Mutating a minibinder against a bacterial VOC family protein

Target, a bacterial VOC family protein: MRPQPLIAVTDVEASSRWYQQLLGCRSDHGGPAYERLVADGTLILQLHSFDVEHDHGRIGDKNDRPFGNGVLLWFEVDDFDLAMERIERMNAEVVLPRHRNPPPPQEGGPNHWEVWLKDPDGYPVVLSSPDGTADAQWRPASSDRG

Starting minibinder: GIEYKALAIDGQAIVYAQDDDGNILAILRKPGIYAERLDDPEQREAYDEFVEEATAEIREWLEANS

Co-folded model of the target and the binder:
């Protein structure tokens, strides 16, 4: 199985550039109607224009904002410091600054870094580091079971 | 100094505390508050109440753990 989420956007080429800058991924299609974003040979996100009817019909309603109610576009990144540098360089809209999850006062796991963003259409985007990388002393709960 | 910030996103209200170096010291969340409905008096009251209560709770927690 390989997840291939698809979102509708107002400007495919602008959103494609935004995700390429953010994730270091590449365009595998291009043009104003449709995009395939690829990382390490794997499709990670598809973009459809709100304004173009596809084989699936029109997807979503560009007049019904905010978009993505109940959806987080979540990407785990191997190099979180590089991701933070990209966010700063592209001046991406940051909703929640870099923080550990779980944040204080909460304790336990998964103990990774997170940063929450909005994409060009306001879709919530989360970048996270791998579990356990925010706290070297953290242990999985299964290690405590006798 | 510590700055307290509040926002509504993805069907929840969030309050967090941030220090002068940009470190996040604490975050609290409340579901059922929608940014696009904050001009509704009930949503606005729920949001404002949570912001006040969460700010006080985070401040108390930080004092107890400093």
């Amino acid at each position: 199985m390989r997840p291939q989420p698809l979102i509708a956007v107002t400007d495919v080429e602008a959103s494609s550039r935004w995700y390429q800058q953010l994730l270091g991924c590449r365009s595998d299609h291009g043009g104003p109607a449709y995009e395939r974003l690829v990382a390490d040979g794997t499709l990670i996100l598809q973009l459809h224009s709100f304004d173009v009817e596809h084989d699936h019909g029109r997807i979503g309603d560009k007049n019904d904002r905010p978009f993505g109610n109940g959806v987080l576009l979540w990407f785990e990144v191997d190099d979180f410091d590089l991701a933070m540098e990209r966010i700063e360089r592209m001046n991406a809209e940051v909703v929640l600054p870099r923080h550990r999850n779980p944040p204080p006062p909460q304790e336990g796991g998964p103990n990774h870094w997170e940063v929450w963003l909005k994409d060009p259409d306001g879709y919530p985007v989360v970048l996270s580091s791998p579990d356990g990388t925010a706290d070297a002393q953290w242990r999985p709960a299964s290690s405590d079971r006798g | 100094g510590i700055e307290y910030k509040a926002l509504a996103i993805d069907g929840q209200a969030i309050v967090y505390a941030q220090d002068d170096d940009g470190n996040i010291l604490a975050i609290l969340r409340k579901p059922g508050i929608y940014a696009e409905r904050l001009d509704d008096p009930e949503q606005r009251e729920a949001y404002d109440e949570f912001v006040e209560e969460a700010t006080a709770e985070i401040r108390e927690w930080l004092e107890a753990n400093s």

Every structure and outcome here reflects how a structure prediction model saw the interface, and none was measured in a laboratory.

1. The first candidate carried A26V, in the binder's third strand, and its predicted binding was much weaker than that of the start. Ala26 had only grazed target Pro104 and Pro105, and with valine the binder could not be placed reliably. The space beside these rigid rings may have been too tight for a branched side chain. The starting sequence remained the working design.

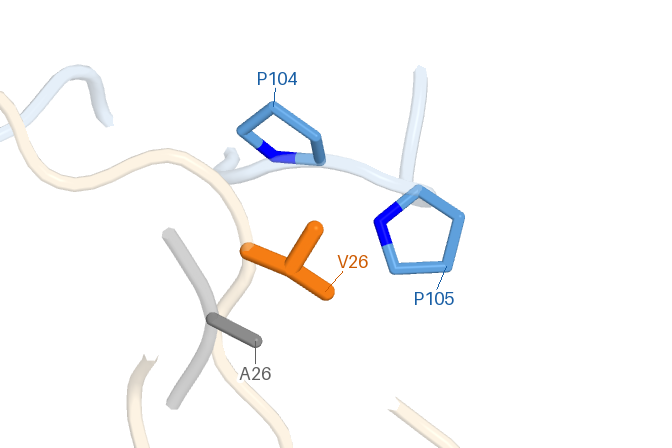
A26V beside target Pro104 and Pro105, with the old side chain in gray, the new one in orange and target residues in blue. Throughout, dashed lines are the polar contacts of just the one model drawn; the text follows the consensus of the predictions, so the two can differ.

2. I24V, in the loop before the third strand, strengthened predicted binding. Val24 rested against target Pro97 and His99, just as isoleucine had, so the contacts alone did not explain the gain. Perhaps a side chain shorter by one carbon fitted more comfortably against these rings. This candidate became the working design.

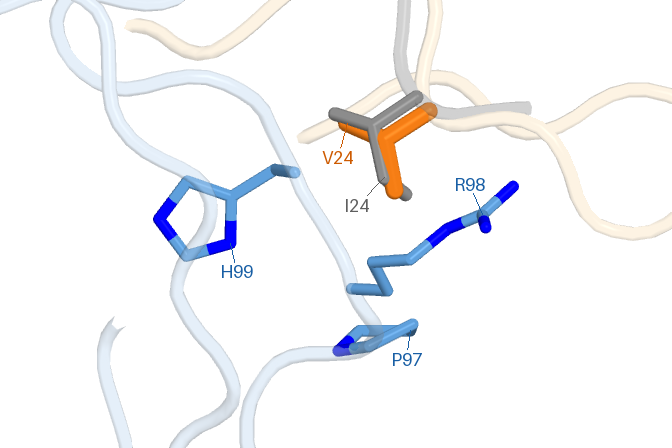
I24V with target Pro97, Arg98 and His99.

3. Pairing K5G with L7S in the first strand gave weaker predicted binding. Position 5 had no lasting target contact either way, while Ser7 kept leucine's contact with target Val95 and added a hydrogen bond to its backbone. The binder shifted: its Ile9 gained target Lys118 and Pro124, and its Gln18 settled against Pro97, but its Leu28 lost Pro105 and its Trp61 lost Pro104. Glycine may have loosened the strand, or serine may have offered too little nonpolar surface. Neither mutation was kept.

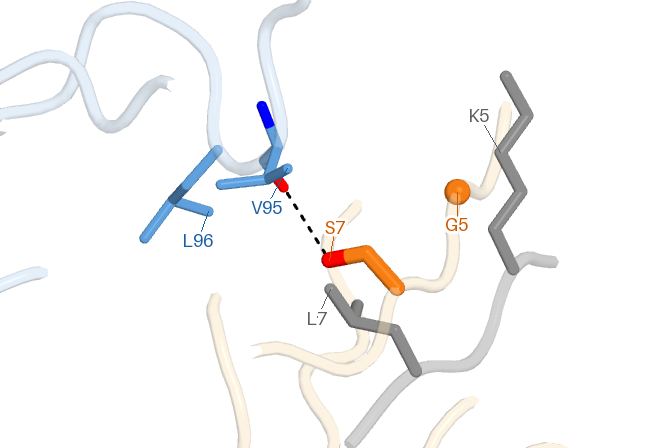
L7S and K5G with target Val95 and Leu96.

4. With Q18L, in the second strand, predicted binding was essentially unchanged. Gln18 had only brushed target Pro97, and leucine found no regular partner, so the added hydrophobic surface apparently went unused. The working design retained glutamine.

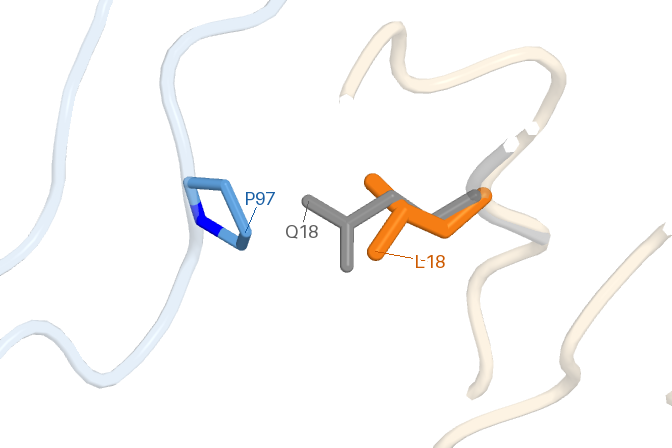
Q18L with target Pro97.

5. The next candidate combined I9L in the first strand with V24W in the loop, and it was predicted to bind far more weakly. Binder Ile9 had lain against target Val95, and Val24 against target Pro97 and His99, but now no dependable binding arrangement emerged. Crowding by the large tryptophan was a plausible cause, although the pair did not isolate it. The candidate was dropped.

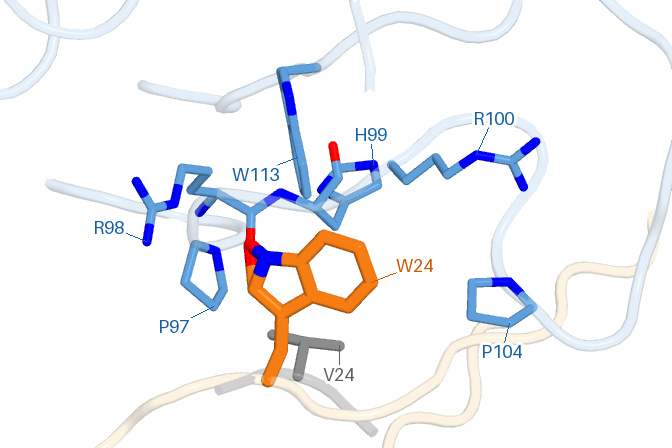
V24W with target Pro97, Arg98, His99, Arg100, Pro104 and Trp113.

6. Modelled binding weakened when Q18Y in the second strand was joined by W61Y in the helix. Tyr18 lacked glutamine's faint contact with target Pro97, while Tyr61 still met target Pro104 and Pro105, as tryptophan had. Aromatic faces suit proline rings, and the smaller tyrosine may have covered them less well, though either mutation could have been responsible. Both were set aside.

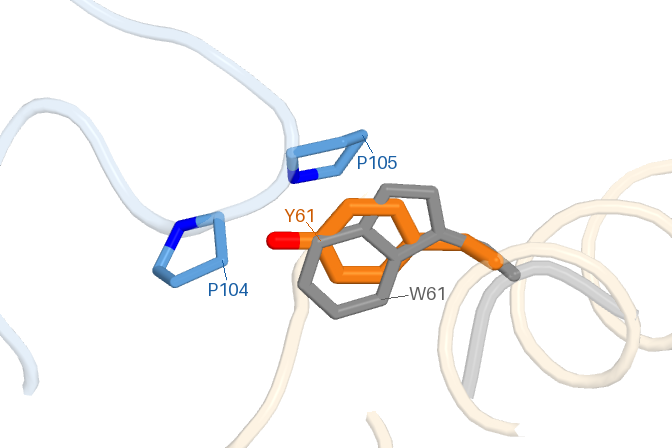
W61Y with target Pro104 and Pro105.

7. L25A, in the third strand, made predicted binding weaker. Leu25 had only skimmed target Pro104; with alanine the binder shifted, and position 25 lay against target Pro140 instead. Leucine may therefore have helped set the binder's shape or orientation despite making little direct contact. It stayed in the working design.

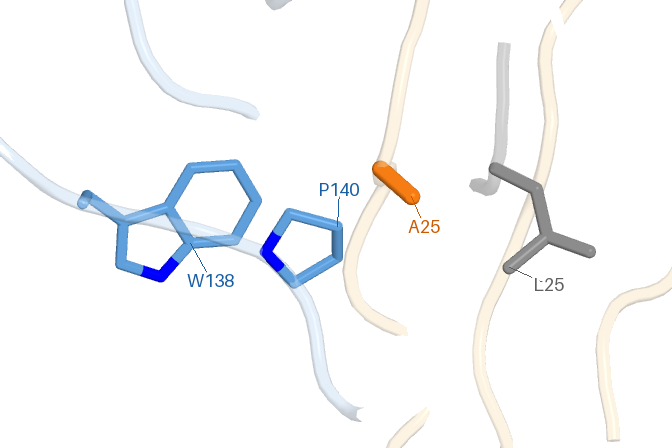
L25A with target Trp138 and Pro140.

8. Y16Q in the second strand and A26L in the third together produced much weaker computed binding. Binder Tyr16 had covered target Leu96 and Pro97, and Ala26 had sat at the edge of target Pro104 and Pro105. The candidate had no trustworthy placement. Losing an aromatic face from a nonpolar patch could have hurt, as could enlarging position 26, given the result with valine. Neither change was carried forward.

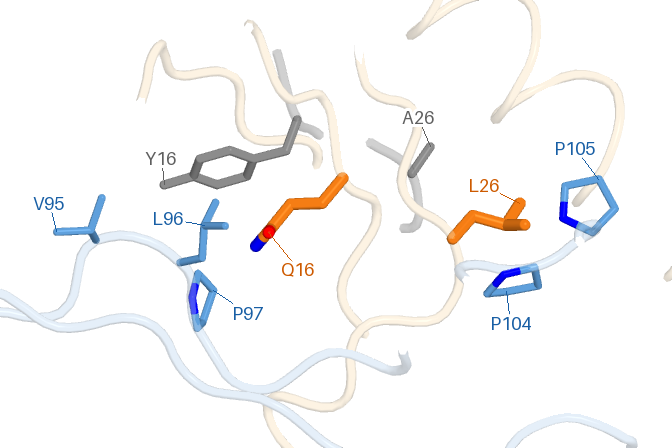
Y16Q and A26L with target Val95, Leu96, Pro97, Pro104 and Pro105.

9. For N23Y in the loop plus R29P in the third strand, the prediction was far weaker binding. Binder Asn23 and Arg29 had made only glancing contact with target Arg98 and His99, respectively, yet replacing them left the binder's position uncertain. Proline lacks a backbone amide hydrogen and often disrupts strands, which offered one explanation without ruling out the tyrosine. The working design was unchanged.

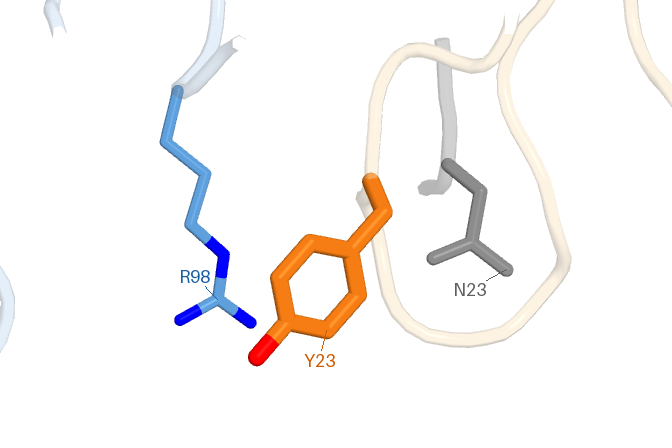
N23Y with target Arg98.

10. Predicted binding became much weaker with L25Y, in the third strand. Leucine's light contact with target Pro104 gave way to a complex that could not be modelled with confidence. Since both the smaller alanine and the larger, more polar tyrosine had fared poorly, this position seemed to depend on leucine's particular size and shape. Leu25 was retained.

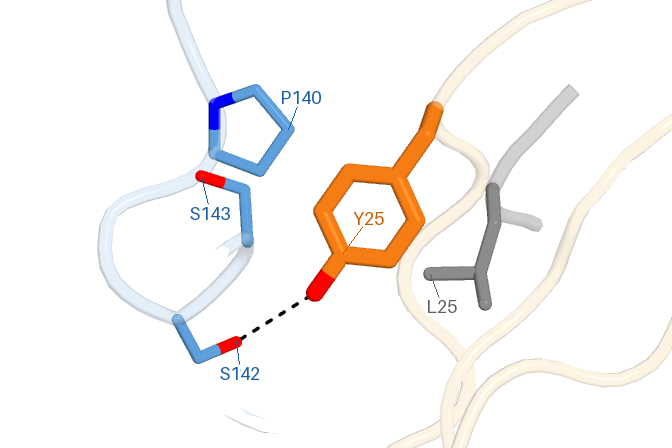
L25Y with target Pro140, Ser142 and Ser143.

11. D10A, in the loop after the first strand, came with A64E in the helix, and the pair made predicted binding stronger. Binder Asp10 had lightly touched target Leu72 and Trp116, whereas alanine grazed only Leu72. Position 64 had no persistent target contact before or after, and binder Ile9 gained a contact with target Pro124. Removing a charge beside hydrophobic residues may have helped, but the mutations were not tested apart. Both entered the working design alongside Val24.

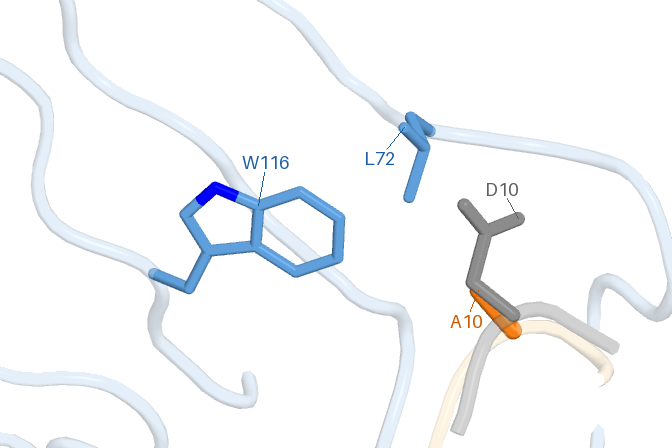
D10A with target Leu72 and Trp116.

12. A candidate with A26L in the third strand and W61M in the helix was expected to bind much more weakly. Leu26, like alanine, only just reached target Pro104 and Pro105, while Met61 gave up tryptophan's hold on them. Binder Ile27 also lost its backbone hydrogen bond to target Pro104, and binder Leu28 came away from Pro105. Extra bulk at 26, the missing aromatic ring at 61, or both probably unseated this region. The candidate was discarded.

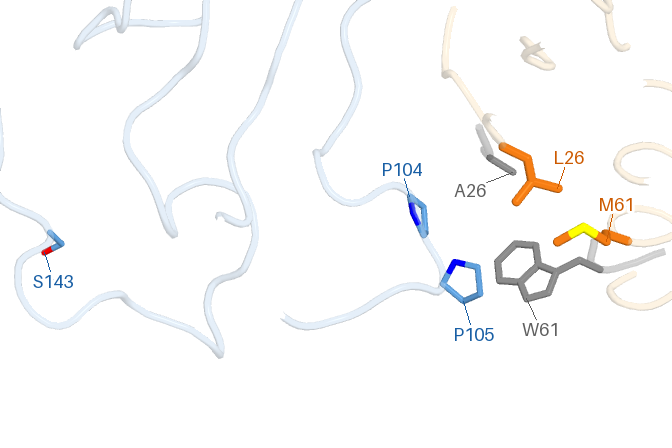
W61M and A26L with target Pro104, Pro105 and Ser143.

13. L25M in the third strand, together with N65L near the end of the helix, weakened modelled binding. Met25 kept a faint contact with target Pro104 and also brushed Trp138, while Leu65 lost asparagine's slight touch on target Ser143. Binder Leu28 no longer rested on target Pro105. This fitted the idea that Leu25 helped position the strand, though N65L could have contributed. Neither was adopted.

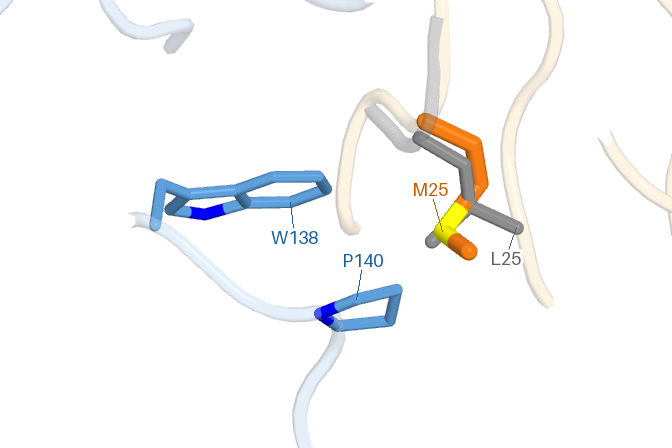
L25M with target Trp138 and Pro140.

14. On its own, N65R left predicted binding about the same. Asn65 had scarcely reached target Ser143, and arginine formed no stable contact, suggesting that this end of the helix contributed little to the interface. The working design kept asparagine.

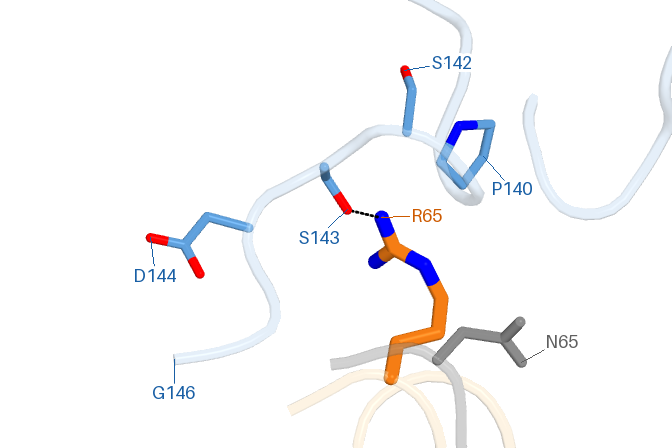
N65R with target Pro140, Ser142, Ser143, Asp144 and Gly146.

15. Combining I9L in the first strand with I27L in the third gave stronger predicted binding. Leu9 kept isoleucine's contacts with target Val95 and Trp116 and exchanged Pro124 for Leu96. Leu27 no longer lay against target His99 but retained Pro103 and the backbone hydrogen bond to Pro104, while binder Leu7 lost target Val95. Leucine branches farther from the backbone than isoleucine, so a better fit at either position may have outweighed the lost contacts. This candidate became the working design.

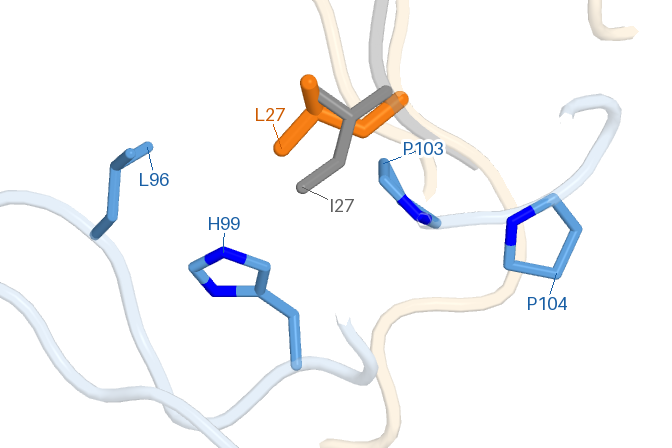
I27L with target Leu96, His99, Pro103 and Pro104.

16. Y16I and Q18G, both in the second strand, led to far weaker computed binding. Where Tyr16 had sat firmly on target Leu96 and Pro97, isoleucine made only marginal contact, and Gly18 lost glutamine's light touch on Pro97. Isoleucine probably lacked the reach and flat face of the ring, and glycine may also have destabilized the strand. Both mutations were rejected.

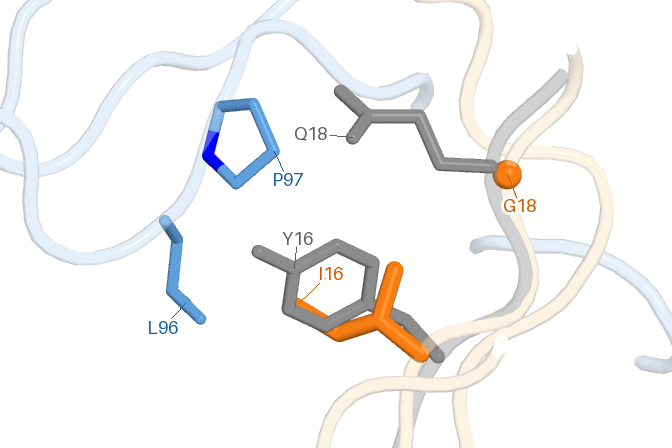
Y16I and Q18G with target Leu96 and Pro97.

The best design overall was candidate 15, which carried I9L, D10A, I24V, I27L and A64E. Its interface was modelled with confidence, and its predicted binding was much stronger than that of the start.

Final sequence: GIEYKALALAGQAIVYAQDDDGNVLALLRKPGIYAERLDDPEQREAYDEFVEEATAEIREWLEENS

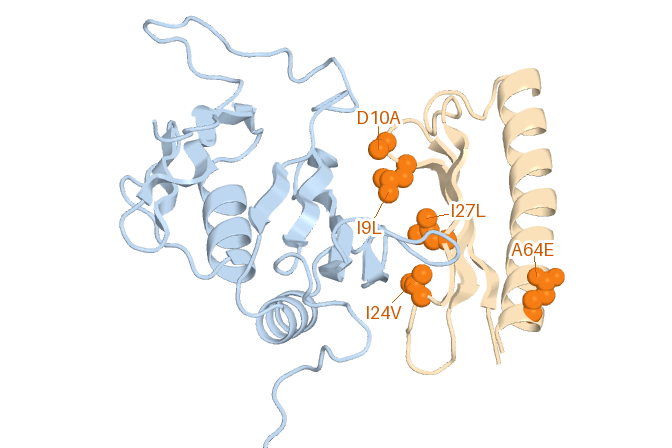
The final complex, with the target in pale blue, the binder in pale orange and side chains that differ from the start as orange spheres.

Against this target, the predictions favored closely fitted nonpolar side chains along the proline-rich stretch from Val95 to Pro105. At one end, binder Leu9 met target Val95, Leu96 and Trp116, binder Ile14 met Leu96, and the aromatic binder Tyr16 covered Leu96 and Pro97. Against target Pro97 and His99, a compact valine was preferred at position 24, the only gain traced to a single mutation.

At the other end, binder Leu27 lay against target Pro103 and made a backbone hydrogen bond to Pro104, binder Leu28 met Pro105, and the broad ring of binder Trp61 spanned Pro104 and Pro105. Binder Glu36 added a separate contact with target Pro66. Ala10 with Glu64, and Leu9 with Leu27, were favored as pairs, so their individual contributions remained unknown.

The predictions argued against enlarging binder Ala26 or replacing Leu25, even though both made little target contact. With less certainty, because these mutations came in pairs, they also disfavored giving up Tyr16 or Trp61, placing a bulky ring at position 24, and introducing glycine or proline into the strands.